Our target is a response regulatory domain-containing protein from Flavobacteriaceae: MNVLYVEDNKINAMVMDKMLSRNDSNVIIAENGSQALKVVKEEALDLILVDINLGLNQMDGCELLQRFRKLDILKNIPVFAVTAYAMPGDEQRFINIGFDNYFSKPVNFDQLLSVISKIGTSQTT

Our starting binder is a nanobody, numbered sequentially rather than by an antibody scheme: EVQLVESGGGLVQPGGSLTLSCAASGFTFSIYIMAWYRQAPGKKRELVAGIVPGGLEVYMDSVKGRFTISRDNAKNSVYLQMNSLRAEDTAVYYCAAQTTRGSREPLYWGQGTLVTVSS

The predicted pose of the binder on its target:
């Protein structure tokens, strides 16, 4: 499974990479929206994980999602929010914006890995 | 007041070992990501290793297999075991804390402890 994780914090990115790689996922890290947009055009992806807060003066994860949805190559690729925003109603808000799932930080990796395992339906090739 | 106080630095020969300690106070240590950074003379401060509240450890490639980060939440302490030390490991080592909520930079920094690896 090829996973793009959009995350500007190096420790968080390394933790996600370590956890997903232990379950046979190939993880590509993008540090911001601009890198993420380059990666999605160059790599075949099965899943995208997006941190909503991508740092000062950067495209946020909600804007990035809108850009992804304009790309036909991504129309069937699930996009999950992974975010520090954990107020009541935040999950519904991110789903309403168009994310396919929501995970608050600190990430429950058992829950995330369970959801990811259900995406693992094989392509014919 | 938040304090991070490093100790354990010193002079060591190549191939030697040191253990760095960082004592934390003034915040809820058990819910923070703890990390070690280092800064060699004339270079940018760089991440060395990090450890999340749940104990998952991450390492930069330059130290993987030689350094081990650990934490003791009961003692509000984080440690860096440094083995097989090399001259390029010479630096001031800093303890740092960051929230699990994903800020780009650590929120709190210690004053640093010097490690010198020299024959």

The site has two parts. On the target's helices, Lys10, Ile11, Met14, Val15, Lys18 and Met19 offer a largely hydrophobic surface, covered by the binder's Ile33 in CDR1, Leu56 and Val58 in CDR2, and framework Leu47 and Met60. Next door, the target's loops present Asp8, Asn9, Ala84 and Pro106 to CDR3. Every structure and outcome here is a computational prediction, and none comes from an assay.

## Round 1

Together, I33T, R101K, S103G and R104K render the binder more potent in the prediction. Three contacts survive: binder Thr33 rests on target Ile11, Lys101 on Ala84, and Gly103 keeps the backbone hydrogen bond to Asn9, which needs no side chain. Lys104 loses arginine's salt bridge to target Asp8, so the contacts don't explain the gain. This becomes our parent, the best design so far, on which we build.

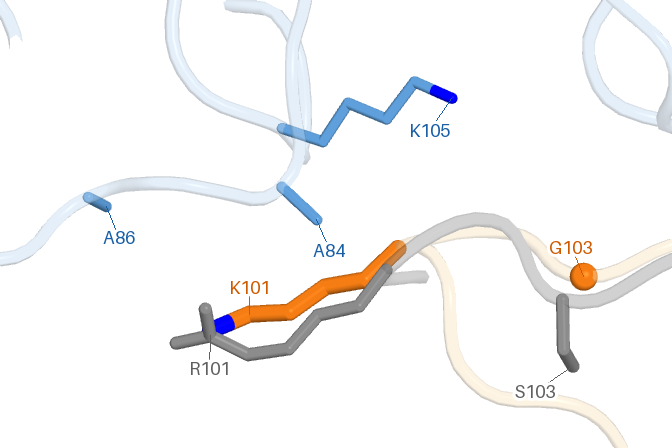
R101K and S103G, with old side chains in gray, new in orange, and target Ala84, Ala86 and Lys105 in blue. Dashes in these pictures mark polar contacts in a single prediction; the description keeps to bonds found in a majority of the models.

## Round 2

Once L56I and E57D are in the sequence, predicted affinity is higher. Binder Ile56 stays on target Val15 and Met19, and trades Lys18 for Phe109. Asp57 keeps the backbone hydrogen bond to target Lys18 and adds a salt bridge. Better hydrophobic fit, a better-placed charge or both may be responsible. We carry both mutations forward.

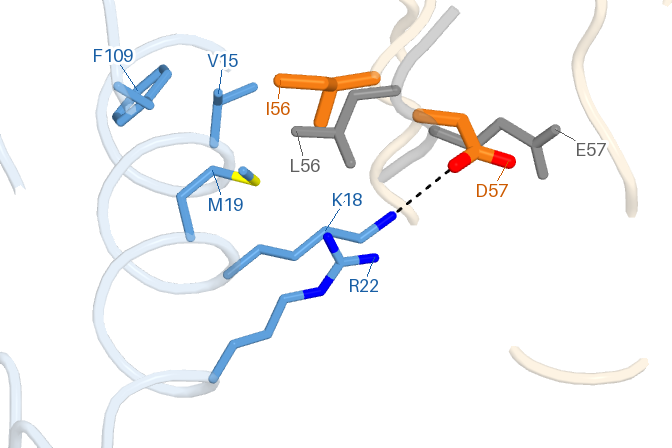
L56I and E57D beside target Val15, Lys18, Met19, Arg22 and Phe109.

## Round 3

According to the prediction, the variant with Y32F, V52T, T100G and K101R binds about as well as the parent. Binder Thr52 settles more closely on target Val15, but little else shifts: position 32 makes no lasting contact, 100 stays peripheral, and 101 still lies against target Ala84. We keep the parent.

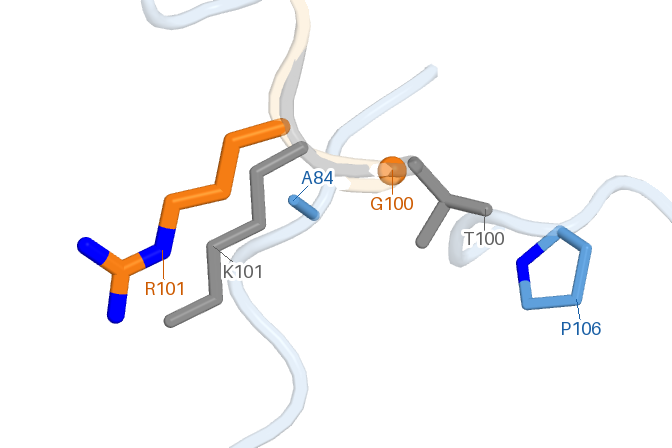
K101R and T100G near target Ala84 and Pro106.

## Round 4

Incorporating Y59V and Q98D is expected to leave affinity much the same. Binder position 59 only grazes target Met14 either way. Asp98 gives up glutamine's hydrogen bond to target Asn9, which suggests that this bond is dispensable. Neither mutation is kept.

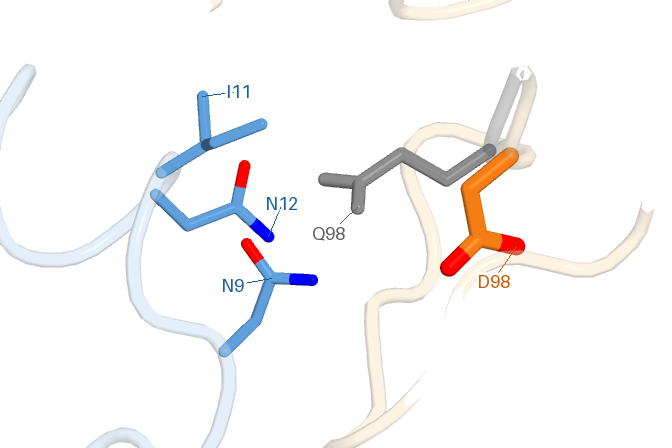
Q98D with target Asn9, Ile11 and Asn12.

## Round 5

T33I, I56S, V58W and T100I render the modelled binder far less potent. No reliable pose emerges, so we can only reason from the parent, which we retain. Serine would remove much of Ile56's hydrophobic surface, and tryptophan may not fit where Val58 meets target Met14 and Val15.

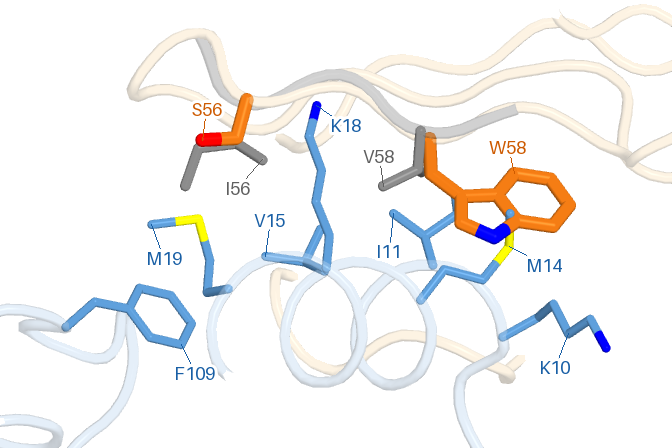
V58W and I56S laid onto the parent's pose, with target Met14, Val15, Met19 and Phe109.

## Round 6

With G102N and G103L in place, computed affinity is lower. Binder Leu103 preserves the backbone bond to target Asn9, while Asn102 loses only faint contacts with Asn9 and Asn12. Perhaps the loop depends on backbone shapes that glycine adopts more easily. Both glycines stay.

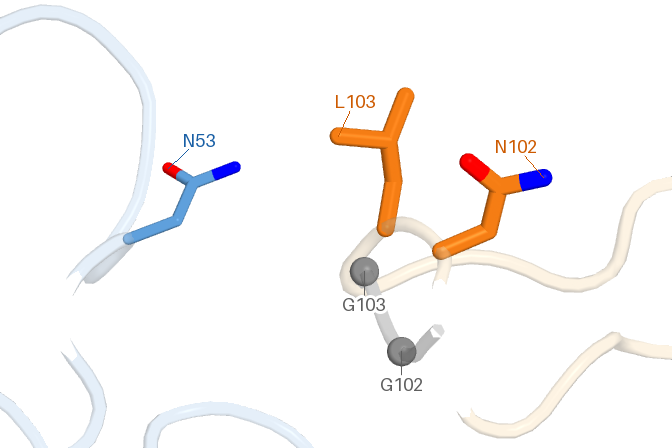
G102N and G103L near target Asn53, with the parent laid onto the new pose.

## Round 7

The variant carrying T99D and L107N is predicted to bind better than the parent. Neither CDR3 position makes lasting contact with the target, before or after, so the contacts offer no explanation. An indirect effect on the loop's shape is possible. This is our new parent.

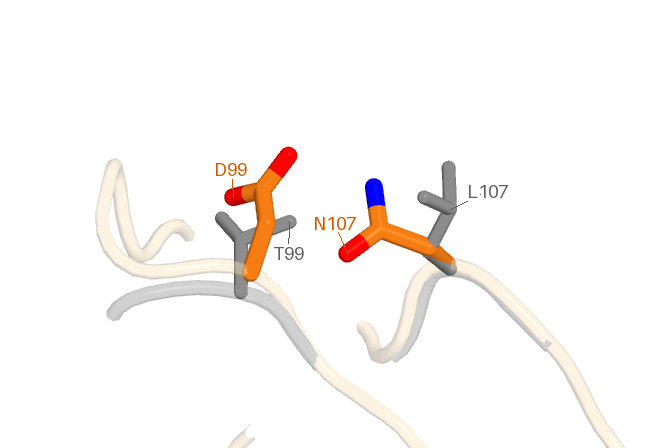
T99D and L107N, with no target residue close enough to draw.

## Round 8

Incorporating I56W, Q98L, G102E and K104H sharply reduces predicted affinity. Binder Trp56 holds target Val15 and Met19 but loses Lys18 and Phe109, both of which Ile56 reaches in this parent. Leu98 swaps the bond to target Asn9 for contact with Ile11, and Glu102 drifts toward target Asn53 and Ala84. His104 hydrogen-bonds to target Asp8 but lacks the salt bridge Lys104 now makes with target Glu31. Any of these could matter, and none is kept.

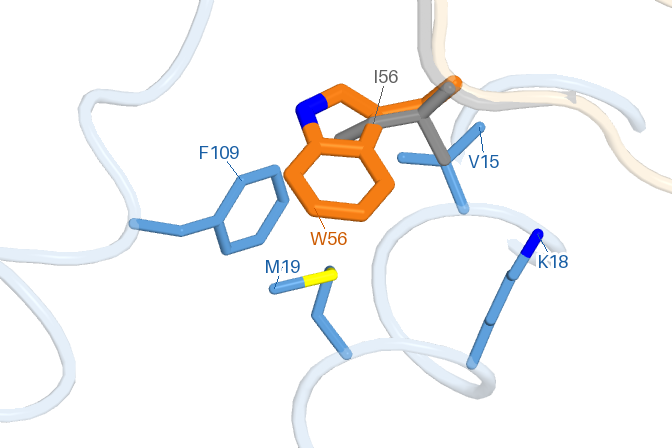
I56W against target Val15, Lys18, Met19 and Phe109.

## Round 9

I56M and G103N make the binder less potent in the prediction. Binder Met56 is still hydrophobic, yet misses target Phe109. Asn103 retains the backbone bond to target Asn9, but neighboring Lys104 loses its salt bridge to target Glu31. Either loss could account for the drop, and the parent stands.

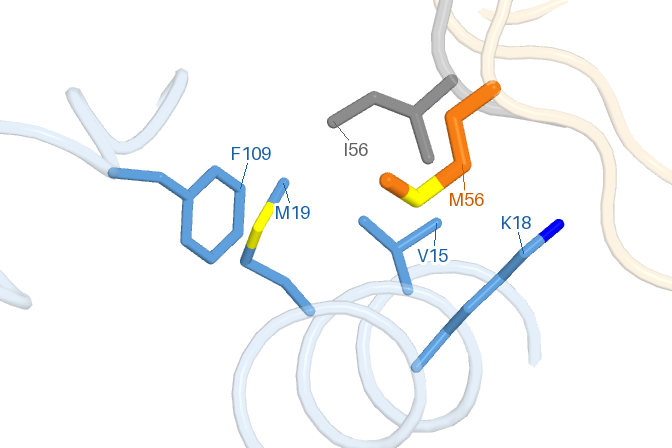
I56M amid target Val15, Lys18, Met19 and Phe109.

## Round 10

Once G50Y and T100Y are in, expected affinity is far lower, and the binder cannot be placed with confidence. In the parent, Gly50 skims target Ile11, and Thr100 skims target Ala84, Lys105 and Pro106. Light contact need not mean spare room, and these rings may simply be too large. We discard them.

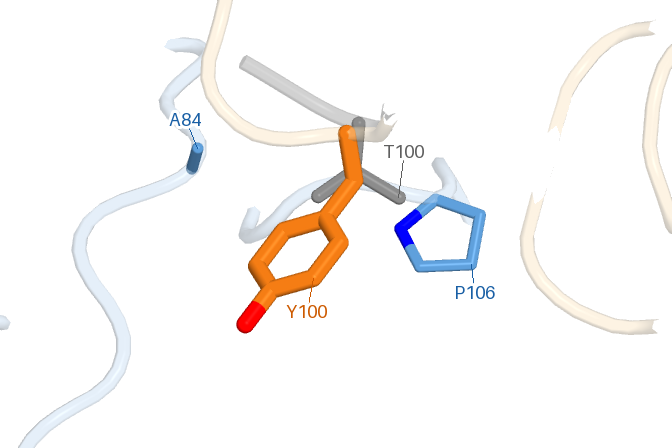
T100Y laid onto the parent's pose, beside target Ala84 and Pro106.

## Round 11

The prediction has the Y32L, D57E, K101R and G103Y variant binding worse than the parent. Binder positions 32 and 101 contribute little contact either way. Glu57 keeps its backbone bond to target Lys18 but loses the salt bridge despite having the same charge, so length seems to matter. Tyr103 also loses the bond to target Asn9. The parent remains.

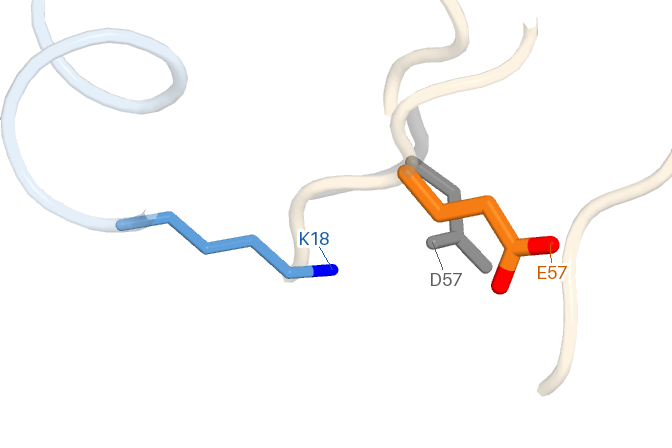
D57E opposite target Lys18.

## Round 12

Introducing G50F, V58R, Y59I and K101D greatly reduces computed affinity and leaves no trustworthy pose. Binder Phe50 may crowd target Ile11, while Arg58 would bring a long, charged side chain to hydrophobic Met14 and Val15 on the target. We can't separate these from the other two mutations, and all are dropped.

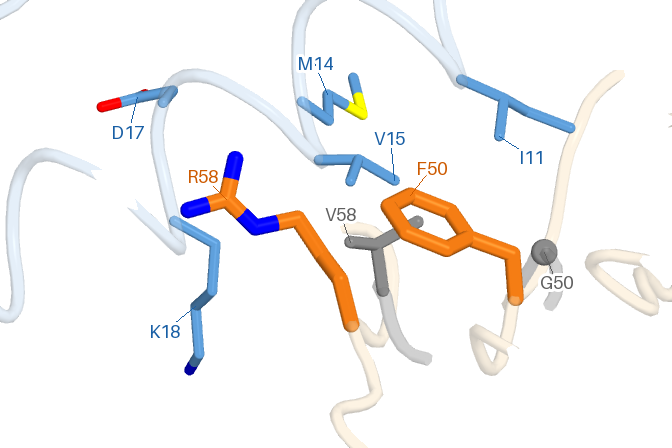
V58R and G50F with target Ile11, Met14, Val15, Asp17 and Lys18.

## Round 13

V58W, Q98L, T100Y and G102N are predicted to render the binder far less potent. There is no dependable pose to inspect. Each mutation has already appeared in a losing combination, and excess bulk at binder positions 58 and 100 is again a plausible cause. We stay with the parent.

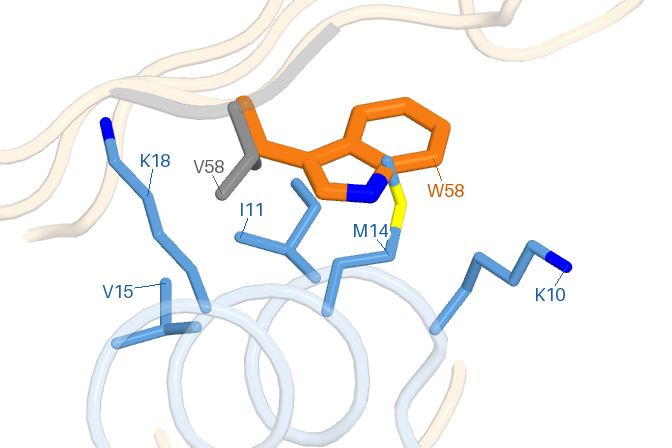
V58W laid onto the parent's pose, near target Lys10, Ile11, Met14, Val15 and Lys18.

## Round 14

With Q98D and T100G in the sequence, modelled affinity is essentially unchanged. This time binder Asp98 does hydrogen-bond to target Asn9, and Gly100 and Gly103 add backbone bonds to target Asn12 and Asp8, respectively. The extra bonds may merely replace those made with water. The parent carries on.

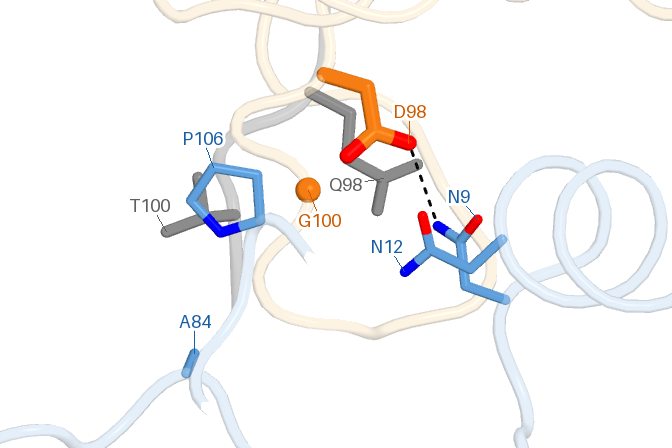
T100G and Q98D with target Asn9, Asn12, Ala84 and Pro106.

## Round 15

According to the prediction, the G50Q and Q98F variant binds far worse than the parent. Its pose is uncertain, but binder Gln50 would add bulk beside target Ile11, and Phe98 would put a nonpolar ring by target Asn9. Neither goes forward.

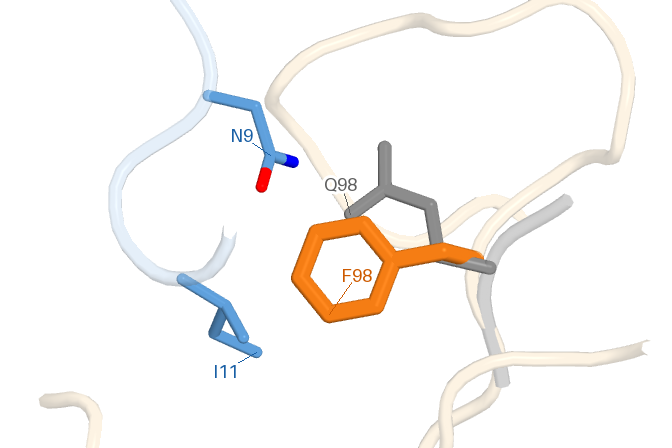
Q98F laid onto the parent's pose, beside target Asn9 and Ile11.

## Round 16

Incorporating A35M and I56F is expected to reduce affinity. Binder Met35 presses on target Ile11, which alanine only brushed, and Val58 reaches it too. But Phe56 keeps only target Met19, losing Val15, Lys18 and Phe109. That loss may outweigh the gains, and we set both mutations aside.

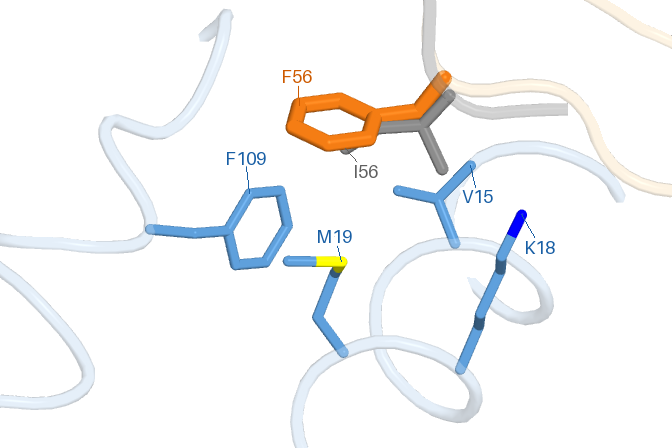
I56F with target Val15, Lys18, Met19 and Phe109.

## What this target wants

The best design combines rounds 1, 2 and 7. It is predicted to bind far better than the start, with moderate confidence in the modelled interface.

Here is its sequence: EVQLVESGGGLVQPGGSLTLSCAASGFTFSIYTMAWYRQAPGKKRELVAGIVPGGIDVYMDSVKGRFTISRDNAKNSVYLQMNSLRAEDTAVYYCAAQDTKGGKEPNYWGQGTLVTVSS

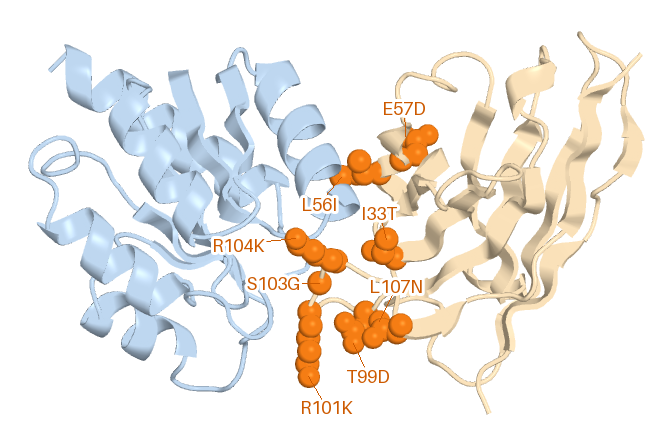
The final complex, with the target in pale blue, the binder in pale orange, and side chains that differ from the start as orange spheres.

Mutations always came in groups, so each position's preference is an inference. On the target's helices, the predictions favor modestly sized side chains: binder Thr33 and Leu47 on Ile11, Met60 on Lys10 and Met14, and Val58 on Met14 and Val15. At binder position 56 they favor branched, hydrophobic isoleucine, the only residue tried there that is seen to reach target Phe109. Beside it, they favor the short acid Asp57 for target Lys18.

Toward the target's loops, they favor a polar residue at binder position 98, glycine at 102 and 103 near target Asn9, and Lys104 by target Asp8 and Glu31, with polar Asp99 and Asn107 outside the contact surface.

Above all, the predictions advise against bulk. Every variant that enlarges binder Gly50, Val58 or Thr100 loses its reliable pose, and neither aromatic ring tried at position 56 preserves isoleucine's reach.